# Minibinder variants against Paenibacillus dihydrofolate reductase

Target, dihydrofolate reductase from Paenibacillus: MSKLSIIVATDQNGLIGNQGKLPWHIPWDLKYFKEKTLGANVIMGRTTYESIGKALPNRTNIILTSNKSFMADNCVVINNIDEVLRFAADSDKDTFIIGGSSIYEQTLALVDEMYMNIIQTVFAGDTYFPSYCAENWSTVKEQIVETTANNTSYKIKVKHLSKQTNKNMYK

Starting minibinder: SSRERFFRRAFEAIRIIGSEKRLRRYLRLFIDGMAEVDEEGELPSERLREEFRRLAAEYRAIGDREPELMRRRVGEFYRALEREL

In silico complex, binder last:
């Protein structure tokens, strides 16, 4: 069954961006993102699309924006959260929400899973992943990865979370 | 099915969302979508059709003023729907 998922990388404080760009350059994280999303649908906001600069190759690119006049080459444009639900429900492919902050906030309650890479340090920036209630989420898998970028070693906590079903409410 | 996935995701969002603004949006989405199912005659029983019509009437009367109550009512309806599927 196809999944609707968030994929995100943060620092220890939940930071996801600085002035419309990633606050870091970590090739391992970029490779992880590509491997998870290749061949799938990706949904993003206009700011994230503009930061990437083009449709991501070998993926169906969807831009969620309230601007009904917005157009982008090789992308599907949708204008509201209802269309996200319908698109994901109708698709046989997995769908990944890839940012930014406003899009994560609008979709967090809707997704089945989250793939969160938490870089175990702090960066400077201005944009954060929204708060969420951890009790609604179960850890499917978690591991620590060490990687080096530009002579700096990073530890990344790689988490796969699934929305917790409330089985006890049927008692 | 596509329709089942749509309502499951909408219900799960209604169940967990803390923002009243977003709760109102998801409640409207659920009610409007289910009204289409009712109009098409695709609810599985007359009991569920009656229950939905009461839910929809309550939503129209107080949905914006009482989103937490409507969260509970939609939950009761969705659970009843699951039992008949």

All structures and binding outcomes here were predicted computationally, and none was measured.

## Helix 2 and the preceding loop

In trial 1, R25→A in binder helix 2 was predicted to improve binding over the starting design. The variant became the reference, the running best against which the next trial was judged. The start could not be placed reliably on the target, and A25 made no consistent contact, so the benefit may have come from removing a long, charged side chain.

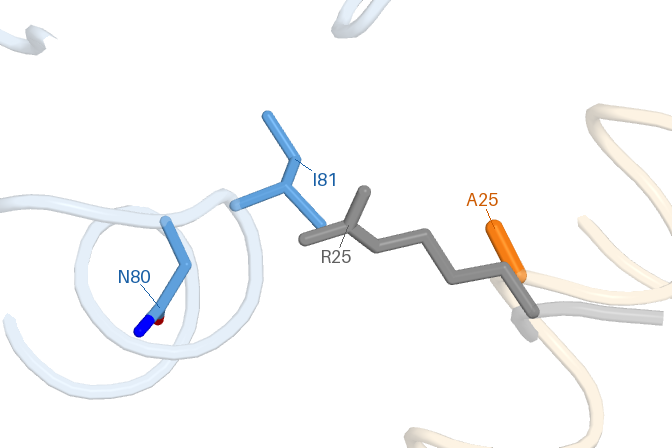
R25→A near target N80 and I81, with the old side chain gray, the new one orange and target residues blue. Each close-up shows one of several predicted models, with close polar atoms joined by dashes; a bond that most other predictions lack is treated as absent in the text.

Trial 2 combined A25→L and L29→I in helix 2 and was superior by the score, so both were kept. Unlike alanine, L25 reached target I81. I29 still lay against target I81 and D82 but gave up L85, while binder Y26 lost its contact with target A109. Better hydrophobic cover of I81 may have helped, although the replacements were not separated.

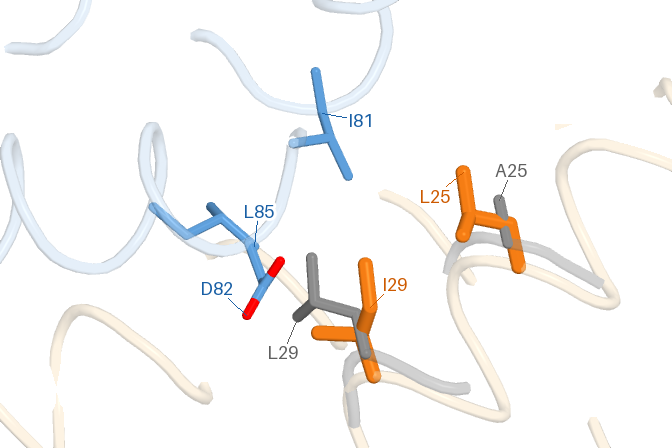
A25→L and L29→I beside target I81, D82 and L85.

With I17→T in the loop and R22→N in helix 2, predicted affinity increased greatly in trial 3, and both entered the reference. Residue 17 only grazed target A109 either way. Binder R22 had formed a salt bridge with target E105 and rested on Q106, whereas N22 hydrogen-bonded to E105's backbone and side chain. Binder Y26 regained target A109, and binder R28 paired with target D82. The shorter amide may have let the helix seat better.

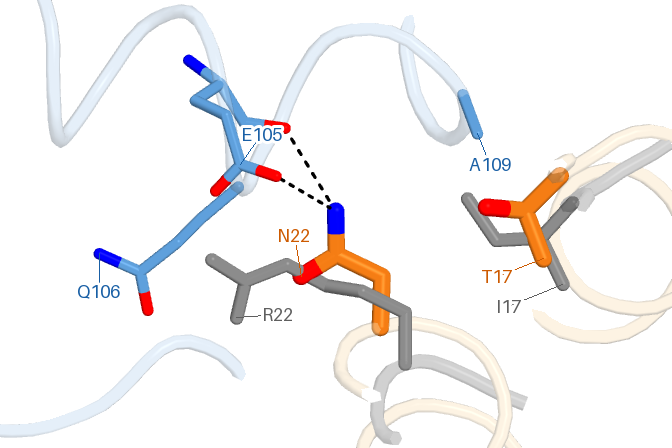
I17→T and R22→N with target E105, Q106 and A109.

## The contact faces of helices 1 and 2

Trial 4 paired I16→S in helix 1 with N22→R and was predicted to be severely damaging. The reference, which was retained, had I16 against target A109, N136 and K163, and N22 bonded to target E105. The variant had no dependable binding position. Since an earlier design had docked with R22, losing isoleucine's hydrophobic bulk probably contributed.

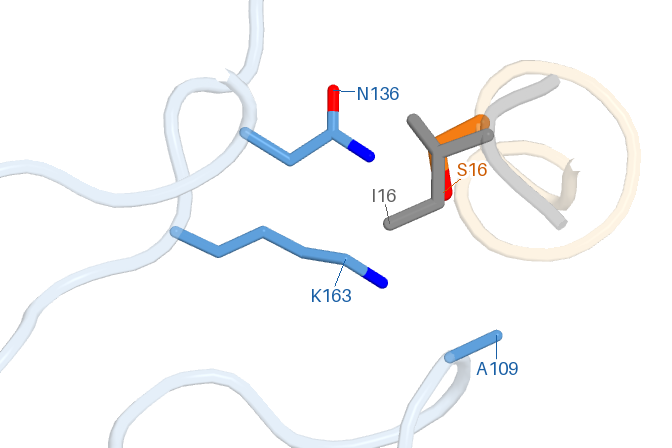
I16→S among target A109, N136 and K163.

S2→V in helix 1 and S19→Y in the loop made trial 5 far inferior by the score, and neither was kept. Binder S2 had hydrogen-bonded to target D90 and the backbone of A89. Valine, lacking a hydroxyl, merely lay against them. Binder Y19 brushed target E105, as serine had, and also S131. The binder further lost N22's bond to the E105 side chain and R28's salt bridge, suggesting a cost spread across several polar contacts.

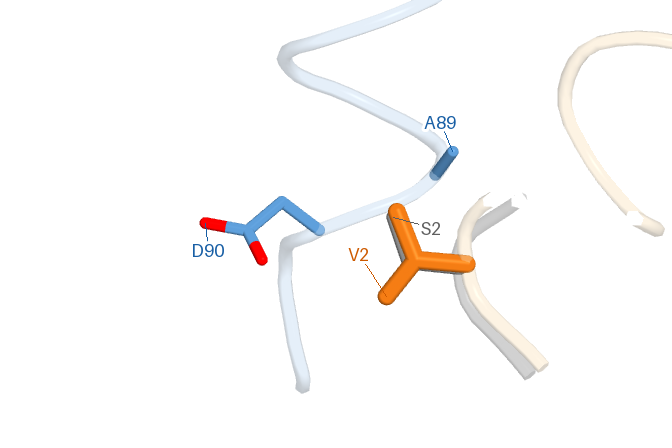
S2→V next to target A89 and D90.

In trial 6, L25→S in helix 2 was predicted to be tolerated, with essentially no change, and leucine stayed. Serine lost the contact with target I81 and the binder's R28 salt bridge disappeared, while binder R15 gained contact with target N166. Hydrophobic packing at position 25 therefore appeared dispensable.

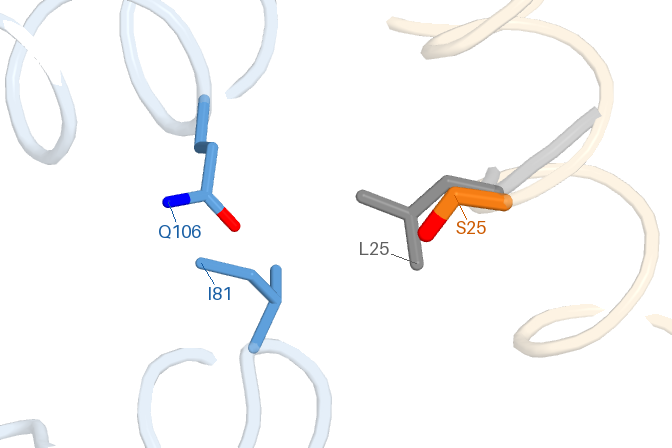
L25→S near target I81 and Q106.

Trial 7 introduced A13→W in helix 1 and N22→K in helix 2, and the variant was much less likely to bind, by the model. It had no reliable placement and was dropped. Binder A13 had fitted against target A109 and L110, where tryptophan was probably too large. Lysine may also have failed to reproduce N22's hydrogen bonds to target E105, despite its complementary charge.

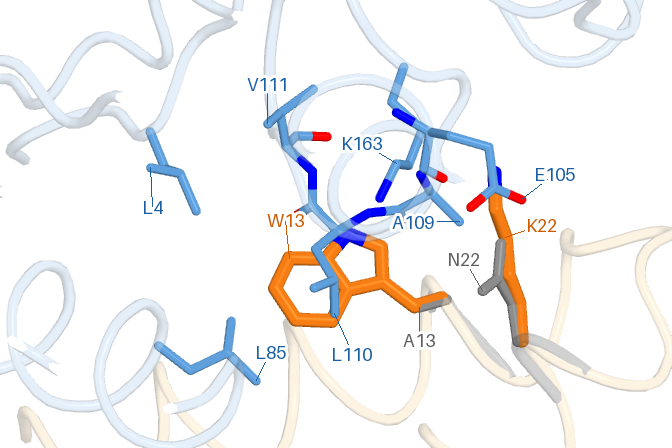
A13→W and N22→K laid onto the reference pose, among target residues including E105, A109 and L110.

Trial 8, with S19→D in the loop and I29→L in helix 2, was predicted to impair binding and was not carried forward. Where serine had only skimmed target E105, aspartate put a second negative charge nearby. Binder L29 kept target D82 but lost I81. Repulsion, poorer packing or both could have been responsible.

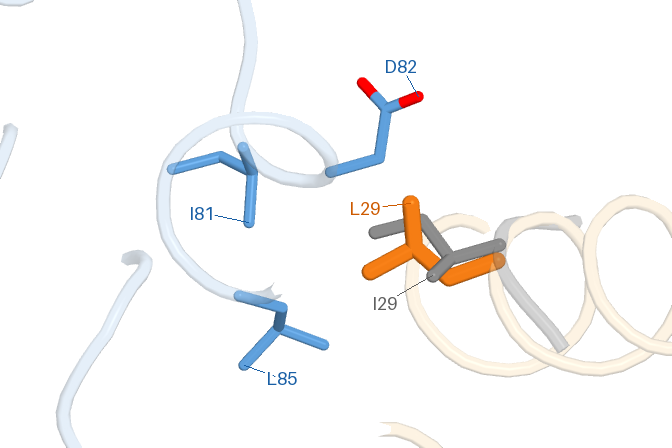
I29→L beside target I81, D82 and L85.

When trial 9 tested I29→F alone, predicted affinity decreased, so isoleucine remained. The ring touched target L85 as well as I81 and D82, but binder R28 lost its salt bridge to D82. The extra bulk may have disturbed that neighboring pair.

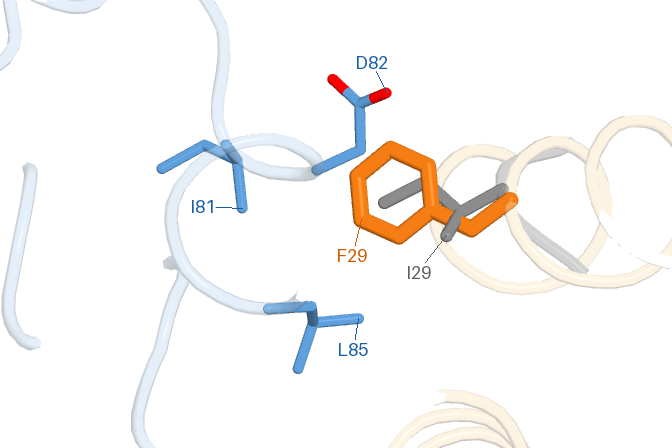
I29→F beside target I81, D82 and L85.

The helix 1 replacement E12→F, in trial 10, was inferior by the score and was set aside. Glutamate had lightly touched target A109 and K163, and phenylalanine settled against K163. However, binder R9 lost its hydrogen bond to the backbone of target S2, and binder R28 lost its salt bridge. The new packing apparently did not compensate.

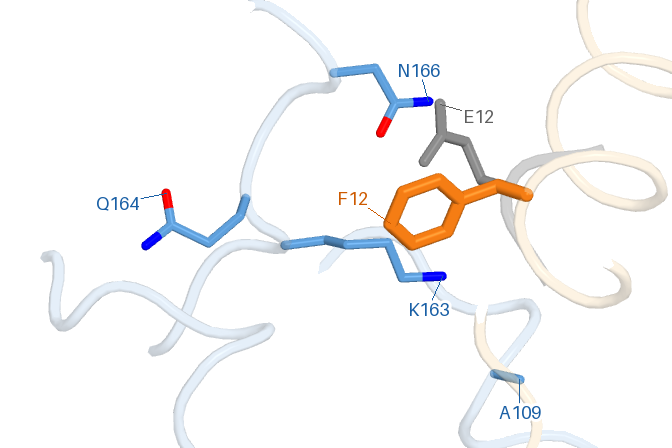
E12→F with target A109, K163, Q164 and N166.

## Helix 4 alongside helices 1 and 2

Trial 11 joined D32→Y in helix 2 to R79→E in helix 4 and was predicted to impair binding greatly, leaving the reference unchanged. Neither original residue had a persistent target contact, yet the variant could not be docked with confidence. The contacts did not explain this result.

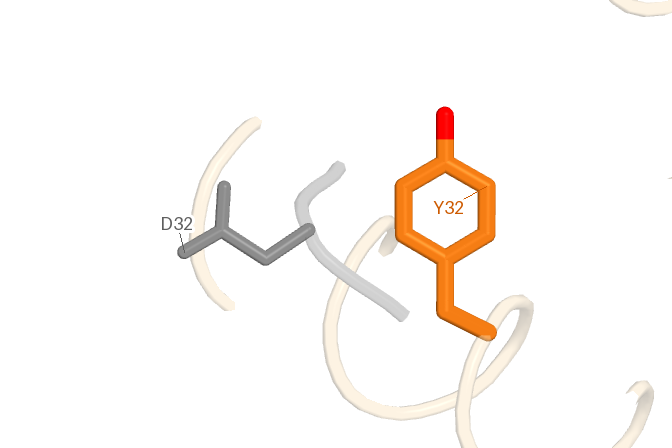
D32→Y laid onto the reference pose, with no target residue close enough to draw.

For R5→L in helix 1 and Y26→N in helix 2, predicted affinity decreased sharply in trial 12, and both were discarded. Binder L5 preserved arginine's packing against target M1 and A89, but not its hydrogen bond to the A89 backbone. Binder Y26 had bonded to the backbone of target Q106 and covered A109 and L110, a pair that asparagine scarcely reached. The binder also lost S2's backbone bond to A89 and R28's salt bridge. Both helices thus seemed less firmly anchored.

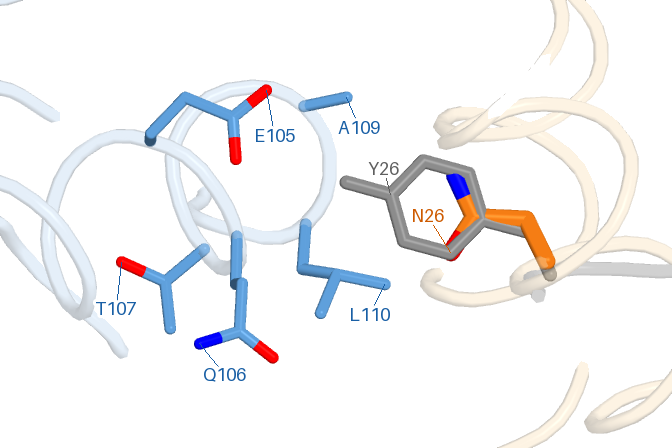
Y26→N facing target E105, Q106, T107, A109 and L110.

In trial 13, R15→Q in helix 1 and E82→L in helix 4 were together predicted to be advantageous, giving a new reference. Glutamine traded arginine's hydrogen bond to the backbone of target Q164 for packing against M169. Binder L82 met target Y170, where glutamate had made no lasting contact. Binder F11 also gained both M169 and Y170, and binder E12 settled against target K163. The pair plausibly created a more hydrophobic surface for the target's C-terminal end.

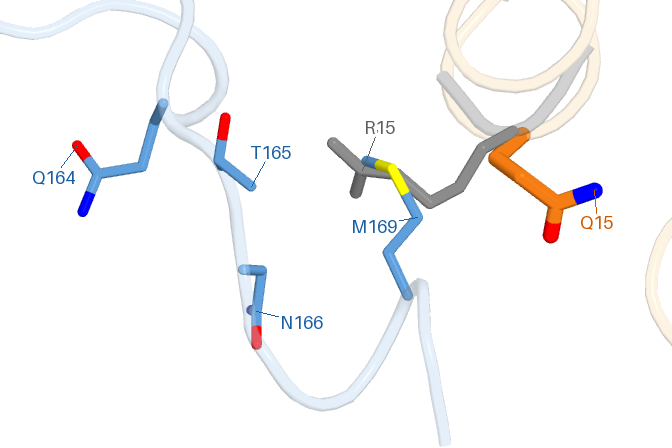
R15→Q near target Q164, T165, N166 and M169.

Y26→E in helix 2 with L82→F in helix 4 left the trial 14 variant far less likely to bind, by the model, and it was not adopted. No trustworthy complex emerged. Glutamate replaced the ring covering target A109 and L110 with a charge, a likely liability, although phenylalanine may also have fitted target Y170 less well than leucine.

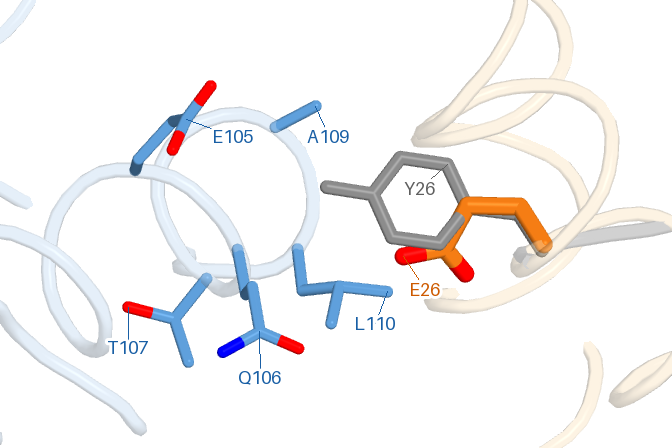
Y26→E laid onto the reference pose, with target E105, Q106, T107, A109 and L110.

Trial 15, F6→Y in helix 1, was about level with the reference by the score, and phenylalanine was retained. Both rings rested on target L85 and R86. Target D82 lost its salt bridge with binder R28 but also its proximity to the like-charged binder D32, changes that may have offset each other.

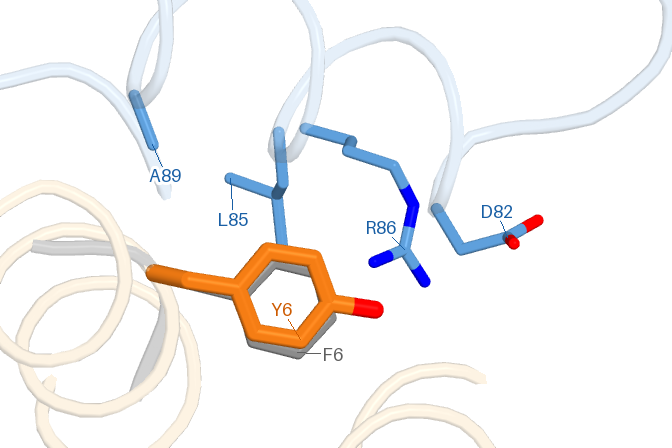
F6→Y with target D82, L85, R86 and A89.

## The whole interface

The best design came from trial 13 and was far superior to the start by the score: SSRERFFRRAFEAIQITGSEKNLRLYLRIFIDGMAEVDEEGELPSERLREEFRRLAAEYRAIGDREPELMRRRVGEFYRALLREL

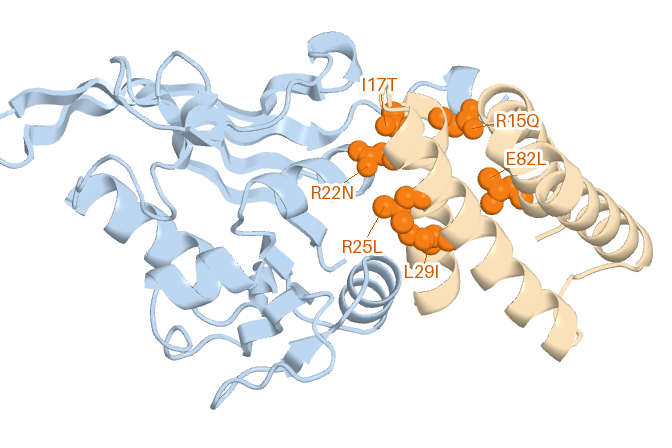
The final complex, with the target pale blue, the binder pale orange and side chains that differ from the start as orange spheres.

The predictions favored a hydrophobic center on target A109 and L110, built from a small binder A13, an aliphatic I16 and an aromatic Y26 that also bonded to the target Q106 backbone. Support for these positions came from contacts and paired replacements. Nearby, isoleucine was preferred at binder position 29, against target I81 and D82. Position 6 accepted phenylalanine or tyrosine, and position 25 leucine or serine. Binder F11, Q15, R79 and L82 formed a further patch around target M169 and Y170.

Around these patches, the favored design used short hydrogen-bonding side chains, S2 at target A89 and D90 and N22 at the target E105 backbone, while binder R5 bonded to the A89 backbone. Its modelled salt bridges linked binder R8 and R9 to target D112, E12 to target K163, R28 to target D82, and E36 to target R86.

The predictions disfavored phenylalanine at binder positions 12 and 29, and arginine at 25. With less certainty, because the replacements came in pairs, they also argued against bulk at 13, serine at 16, long basic residues at 22, an acid at 19 or a small polar or acidic residue at 26, and against giving up the hydrogen bonds at 2 and 5.